Mutations in a minibinder against a bacterial DUF4325 domain-containing protein

The target is a DUF4325 domain-containing protein from bacteria.

Target sequence: MSYTIDLELYRTKGAKIFTGRDRGREVRIACKIDSVAEQYDKIDIIIPSDLFSINPSFFEELFINVVKKYKEDKFYEKFNFMNKGEYPYEKPLKEAIKRILRENTALD

Starting binder sequence: MSYDESYKRAKRLFEDPNVTEKDVDEVAEEIKDLPLYMLLGILEHGDDVEYDYGTTKLLKKFRDKVEENINRQ

This is the structural model for those sequences.
Amino acid sequence: MSYTIDLELYRTKGAKIFTGRDRGREVRIACKIDSVAEQYDKIDIIIPSDLFSINPSFFEELFINVVKKYKEDKFYEKFNFMNKGEYPYEKPLKEAIKRILRENTALD
Amino acid sequence: MSYDESYKRAKRLFEDPNVTEKDVDEVAEEIKDLPLYMLLGILEHGDDVEYDYGTTKLLKKFRDKVEENINRQ
Repeated sequence: MSYTIDLELYRTKGAKIFTGRDRGREVRIACKIDSVAEQYDKIDIIIPSDLFSINPSFFEELFINVVKKYKEDKFYEKFNFMNKGEYPYEKPLKEAIKRILRENTALD
Repeated sequence: MSYDESYKRAKRLFEDPNVTEKDVDEVAEEIKDLPLYMLLGILEHGDDVEYDYGTTKLLKKFRDKVEENINRQ
């Protein structure tokens, strides 16, 4: 059985972008993704159809705990992305995963 | 000032340790008419700088102003 996280429910009405680490953190908490990932084998993430952009920092904070816990291969096995539009979300997602798994960030 | 010059000034704002609130307000106004792809590029650059060097309240204010411009498109 799968669980669905529809990102449309977590954006400001009328917003065309998902950006910012602060916003990614807020969505992570609101959608309970960390506990949902423990309860369900498959998580469907719906990407809304009318987006101009999703920045890597948004994905980074949203997925930081699940990517650290499951690592890249298991993360992709567990999370299925359902793109309702044409925004190429895969590139910022790959960058976010790379950032999360990098041991030596410049920031402390 | 040309679009290219305004775009470069906005990107440089994220890198400037001496940025003031006046700078943020002036640059945010200056970029109002930039095309969407330039506004998105400004945000992308800011995202890279935040990852590498962190952010400040003032730079978050600037990011929010750029986002407001994008969302009106």

All structures and outcomes here are computed, with each result decided by a model's rating of the interface and not by an assay.

Step 1 makes D47Y in the starting design, the first reference, and predicted affinity decreases. Asp47, in binder helix 3, rests against target Asn55 and Ser57, hydrogen bonds to the side chain and backbone of Ser57, and forms a salt bridge with target Arg99. A bulky, neutral tyrosine probably cannot replace that network, and the variant has no reliable pose.

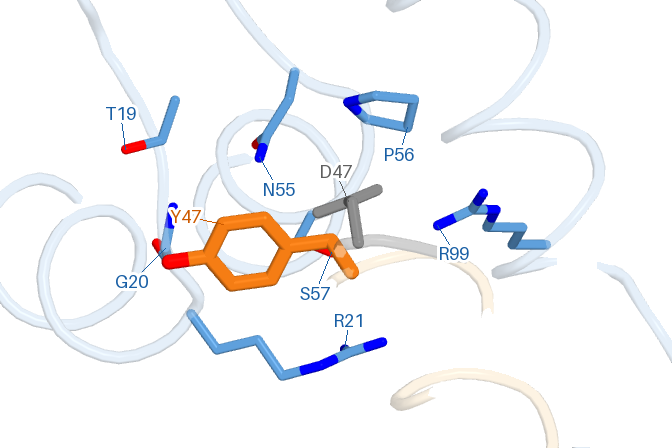
D47Y beside target Asn55, Ser57 and Arg99, with the old side chain in gray, the new one in orange and target residues in blue. Each close-up shows one of several predicted models, with close polar atoms joined by dashes; the text goes by what most predictions agree on, which may be fewer bonds.

In step 2, the binder bearing E67T+N71F is predicted to engage the target less tightly than the reference. In binder helix 4, Glu67 lies against target Ile17 and Thr19, while Asn71 touches target Ala15 and hydrogen bonds to the backbone of target Lys16. Phenylalanine's side chain cannot make that bond, but the new pose is uncertain and either mutation could be responsible.

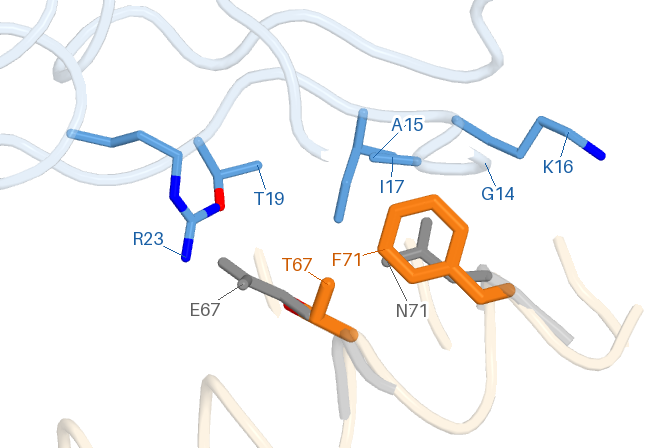
E67T+N71F laid onto the reference pose, near target Ala15, Lys16, Ile17 and Thr19.

With L36F+L43V in step 3, the modelled hold on the target is about unchanged, and the reference stays. In binder helix 3, Phe36 meets target Phe52 as the leucine did. Leu43 only grazes target Ile17, Thr19 and Asn55, whereas Val43 settles against Thr19. Binder Asp47 gains a hydrogen bond to target Asn55, and binder Asp64 a salt bridge to target Arg23, without net benefit.

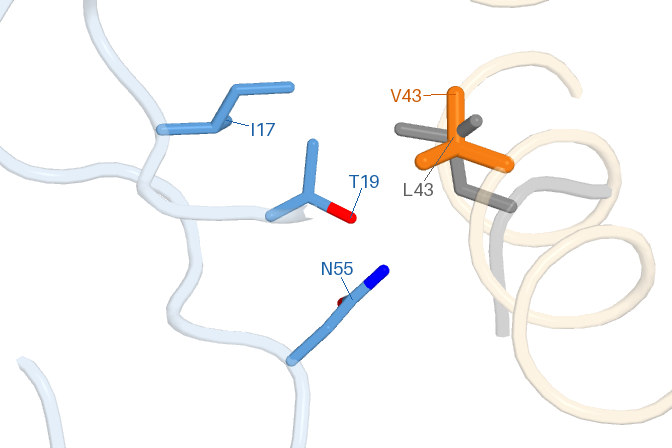
L43V with target Ile17, Thr19 and Asn55.

Following R63K+E67K in step 4, predicted affinity falls. Arg63, in binder helix 4, pairs with target Asp22 but also sits near the positive target Arg23. Lys67 reverses the charge beside target Ile17 and Thr19 and may add repulsion from Arg23, although no dependable pose confirms this.

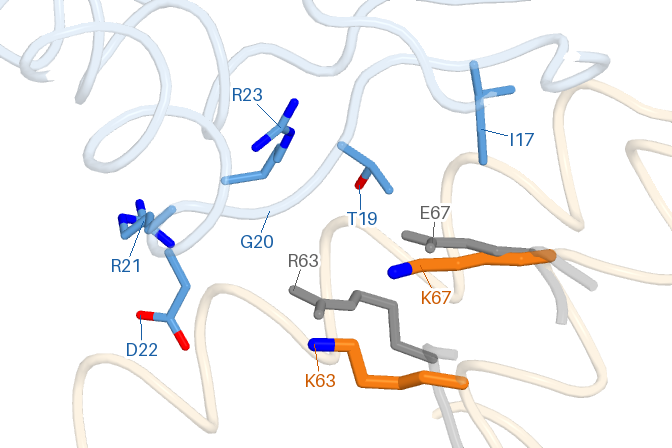
R63K+E67K with target Ile17, Thr19, Asp22 and Arg23.

In step 5, the binder carrying D47Q+D48W+Y53W is expected to bind less tightly than the reference. Both helix 3 aspartates form salt bridges with target Arg99, while binder Tyr53 has no lasting contact. The variant cannot be placed reliably; losing both negative charges beside the arginine is a plausible cause.

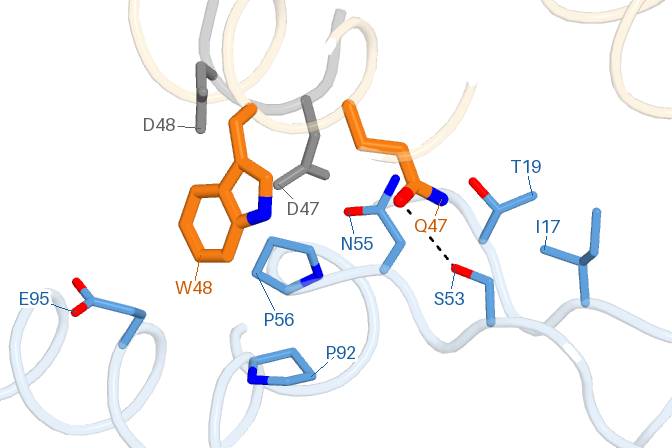
D47Q+D48W with target residues including Asn55, Pro56 and Glu95.

With L43Y+E50Y+I70M in step 6, the computed hold loosens. In the reference, binder Leu43 skims the target, Glu50 leans on target Arg21, and Ile70 sits against target Ile17 and Phe52. Two new rings on helix 3 may crowd the interface, but the new contacts are unresolved and the effects cannot be separated.

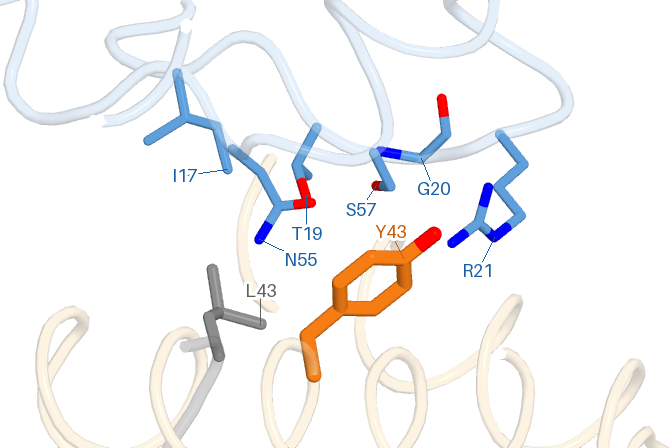
L43Y with target Ile17, Thr19 and Asn55.

Step 7 introduces D47L+Y51E+N71A, and predicted affinity decreases, leaving no trustworthy pose. Leucine is close to aspartate in shape but cannot make its polar bonds to target Ser57 and Arg99. The binder also gives up the Tyr51 ring against that arginine and the Asn71 amide that reaches target Lys16. Any of these losses could contribute.

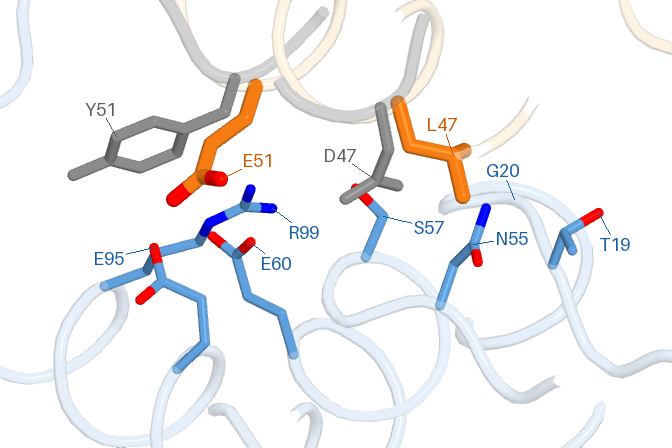
D47L+Y51E laid onto the reference pose, near target Ser57, Glu60 and Arg99.

In step 8, the binder with D47E+E50K+R63F is modelled as engaging less tightly than the reference. Glu47 keeps the charge but may be too long for the site at target Ser57. Lys50 brings a positive charge toward target Arg21, and Phe63 cannot pair with target Asp22. With the pose in doubt, all remain possible explanations.

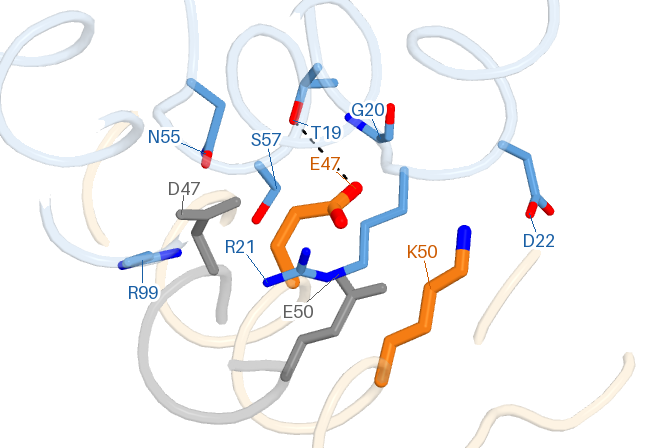
D47E+E50K with target Arg21, Asp22, Ser57 and Arg99.

With D47F alone in step 9, the predicted hold weakens and no clear pose emerges. Phenylalanine offers neither hydrogen bonds to target Ser57 nor a charge for target Arg99. Together with D47Y, this suggests that the site suits a small acidic side chain better than a ring.

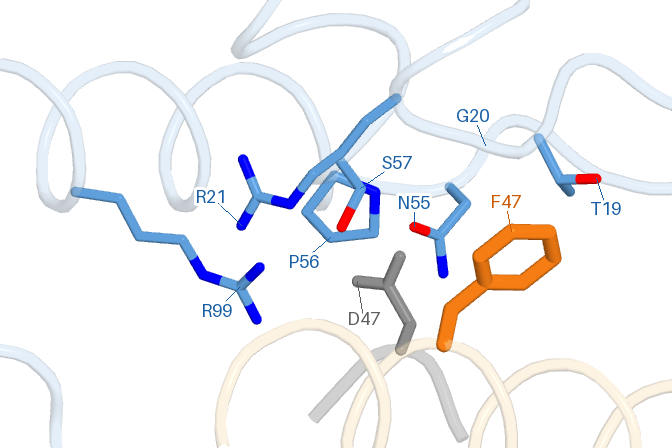
D47F with target Asn55, Ser57 and Arg99.

Step 10 makes L36F alone, and computed affinity declines. Binder Leu36 rests on target Phe52, and the new ring has no settled placement. The same mutation is tolerated alongside L43V, so a simple failure to fit is unlikely, and the contacts do not explain the difference.

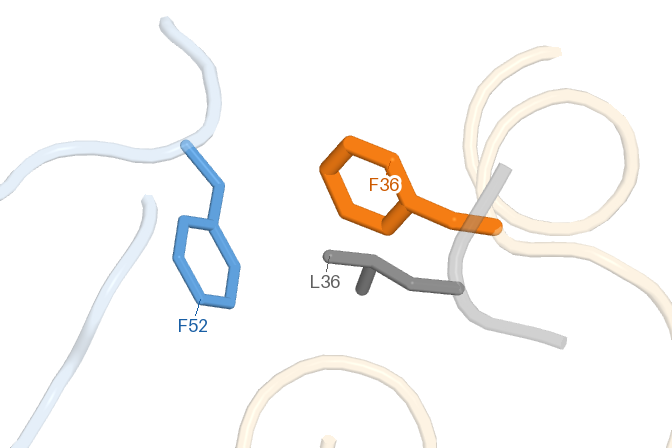
L36F with target Phe52.

In step 11, the binder bearing D52K is predicted to engage the target far more tightly, and it becomes the reference. Asp52, in binder helix 3, only brushes target Ala106, and Lys52 has no persistent target contact. The backbone of binder Leu43 gains a hydrogen bond to target Asn55. The charge reversal may therefore act indirectly, perhaps through how the helix sits.

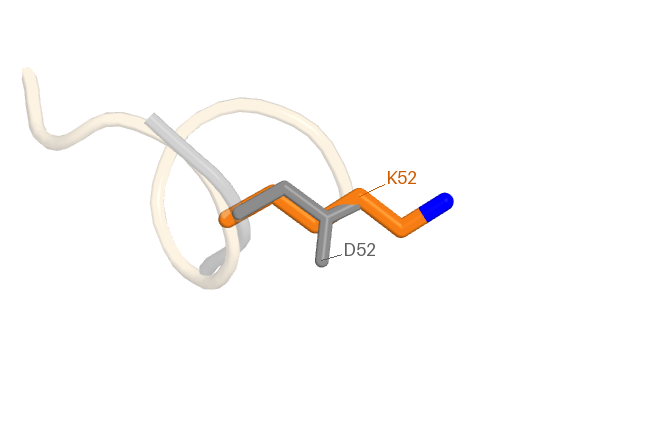
D52K, with no target residue close enough to draw.

With E50A+Y51R+Q73N in step 12, the modelled hold loosens greatly against this new reference. Binder Glu50 contacts target Arg21, Tyr51 lies against target Arg99 and Arg102, and the terminal Gln73 touches target Phe52. Arg51 would bring a positive charge to two arginines, and Ala50 has little reach. Both are plausible costs, though the new pose is unreliable.

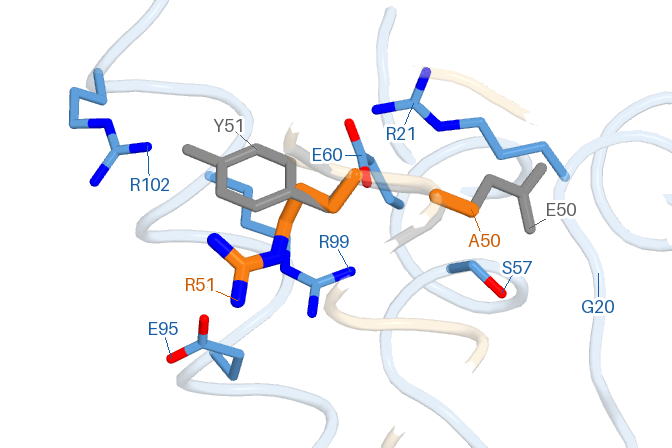
E50A+Y51R laid onto the reference pose, near target Arg21, Arg99 and Arg102.

Following L58S in step 13, predicted affinity drops sharply. Neither side chain at this helix 4 position keeps contact with the target. Yet the binder loses the Leu43 backbone bond to target Asn55, the Glu50 contact with target Arg21 and the Arg63 salt bridge to target Asp22, while Ile70 gains contact with target Ile17. Leu58 may support the fold that positions these residues, which a small polar serine would do poorly.

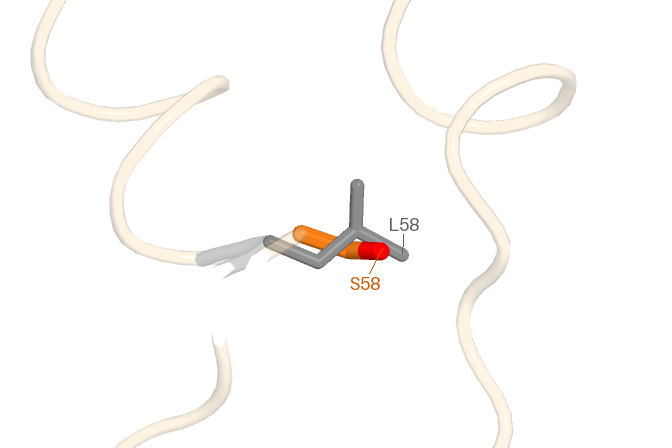
L58S, with the earlier binder laid onto the new pose and no target residue close enough to draw.

In step 14, the binder carrying E44V+Y51H is expected to bind much less tightly than the reference. Binder Glu44 only grazes target Asn55, whereas Tyr51 covers target Arg99 and Arg102. Histidine offers a smaller ring and valine is less suited to a helix, so either could matter. The variant's contacts cannot be assigned.

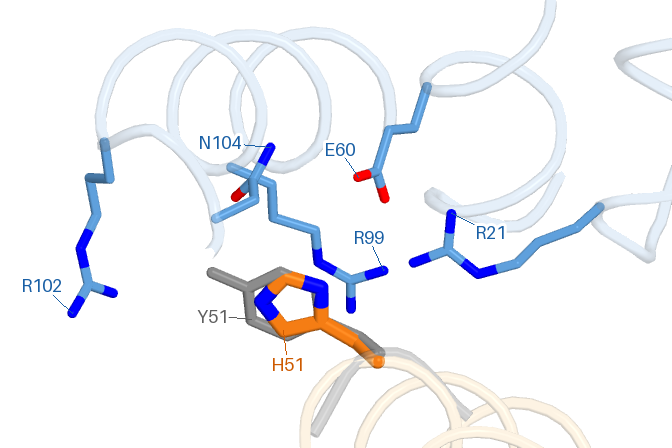
Y51H with target Glu60, Arg99 and Arg102.

With L40Q+E50D+R63H in step 15, the computed hold becomes far looser, despite new polar contacts. Gln40, in binder helix 3, stays on target Phe52 and hydrogen bonds to target Ser53. Asp50 turns a packing contact with target Arg21 into a salt bridge, and His63 hydrogen bonds to target Thr19 but gives up the bridge to target Asp22. Binder Ile70 moves from target Phe52 to Ile17, and Gln73 gains a backbone hydrogen bond to target Lys16, while binder Leu43 and Asp47 lose their links to target Asn55. The losses apparently outweigh the gains.

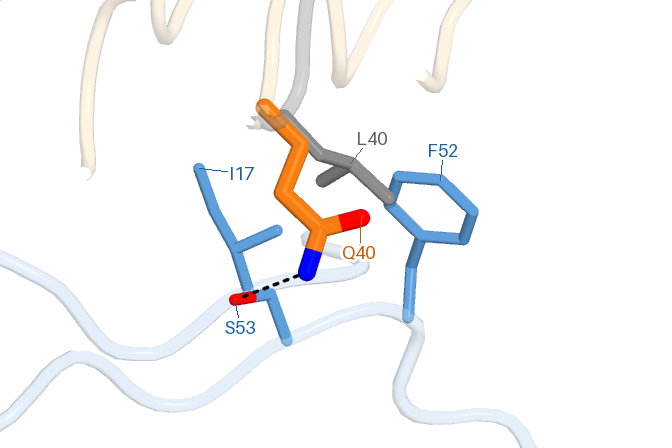
L40Q with target Ile17, Phe52 and Ser53.

Step 16 makes R72K+Q73N at the binder's C-terminus. Predicted affinity increases, and the variant becomes the reference. Lys72, like the arginine before it, has no stable target contact, and the shorter Asn73 stays against target Phe52. The contacts do not explain the gain, but it suggests that Q73N is not the main problem in step 12.

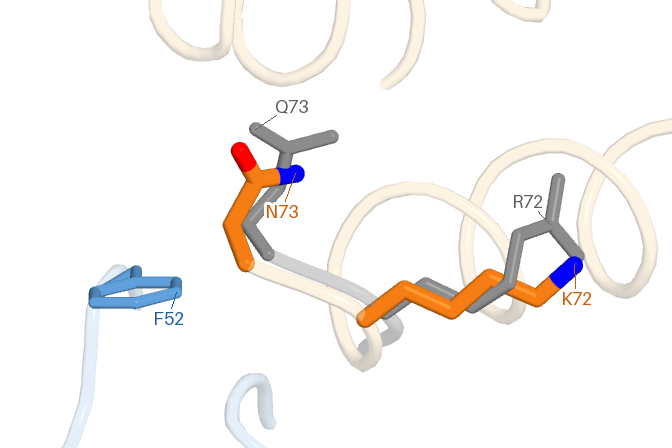
R72K+Q73N with target Phe52.

In step 17, the binder bearing T55L+K57D+E67S is predicted to engage more tightly, and it takes over as the reference. Binder positions 55, in a loop, and 57, in helix 4, have no consistent target contact before or after. Glu67 lies against target Ile17 and pairs with target Arg23, whereas Ser67 only skims target Ile17 and Thr19. Binder Glu50 gains contact with target Gly20, and the Leu43 backbone bond to target Asn55 disappears. The benefit may be indirect, and no single mutation can be credited.

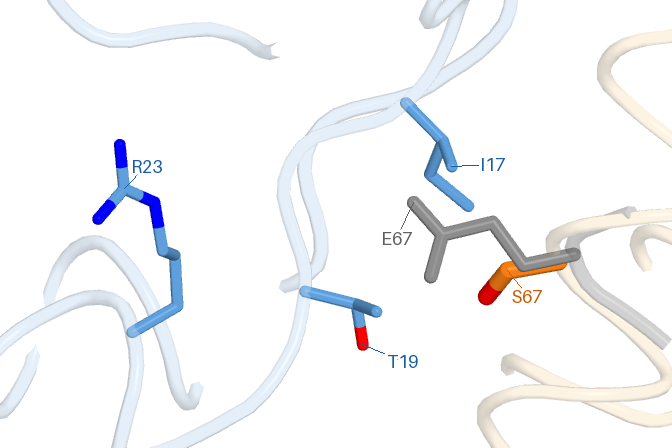
E67S with target Ile17, Thr19 and Arg23.

With E50R+R63K in step 18, the modelled hold loosens greatly and the pose becomes uncertain. Although near target Asp22, binder Glu50 fits against target Gly20 and Arg21 and hydrogen bonds to the Arg21 backbone. An arginine there would probably lose that bond and repel Arg21. Lys63 keeps its charge but may not reproduce the Arg63 contacts with target Thr19 and Asp22.

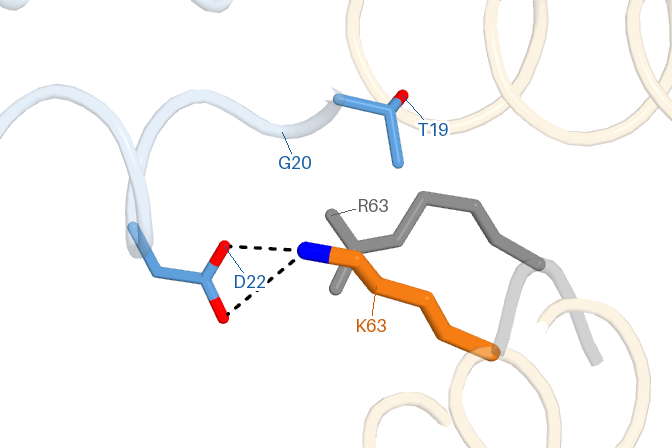
R63K with target Thr19, Gly20 and Asp22.

The best design is the step 17 reference, which carries D52K+T55L+K57D+E67S+R72K+Q73N. It has a confidently modelled interface and is predicted to bind far more tightly than the starting design.

Final binder sequence: MSYDESYKRAKRLFEDPNVTEKDVDEVAEEIKDLPLYMLLGILEHGDDVEYKYGLTDLLKKFRDKVSENINKN

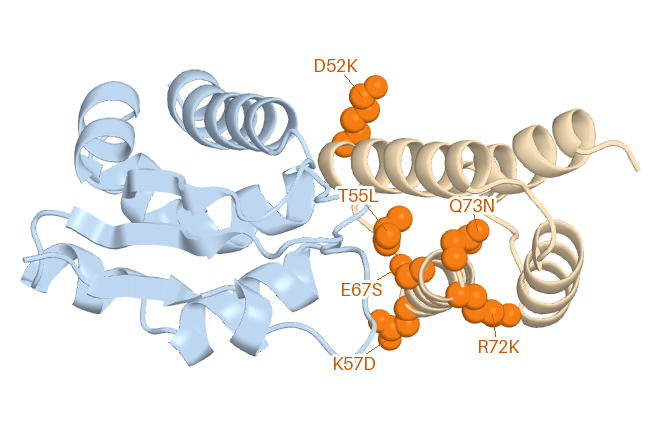
The final complex, with the target in pale blue, the binder in pale orange and the side chains changed from the start as orange spheres.

The predictions favor a short acidic side chain at binder position 47, where aspartate engages target Asn55, Ser57 and Arg99 and every variant replacing it fares worse. They also favor keeping binder Glu50 at target Gly20 and Arg21, the Tyr51 ring on target Arg99, the positive Arg63 at target Thr19 and Asp22, and the Asn71 amide at the target Lys16 backbone, although these positions are only mutated in combinations. Binder Leu36, Leu40 and Ile70 supply aliphatic packing around target Phe52, joined by Asn73, while Leu43 covers target Ile17.

Away from the contacts, the predictions favor lysine over aspartate at binder position 52 and leucine over serine at 58, both by large margins. They argue against rings at 47 and, less directly, against positive charges at 50 and 51 beside the target's arginines, or new polar bonds gained at the expense of established contacts.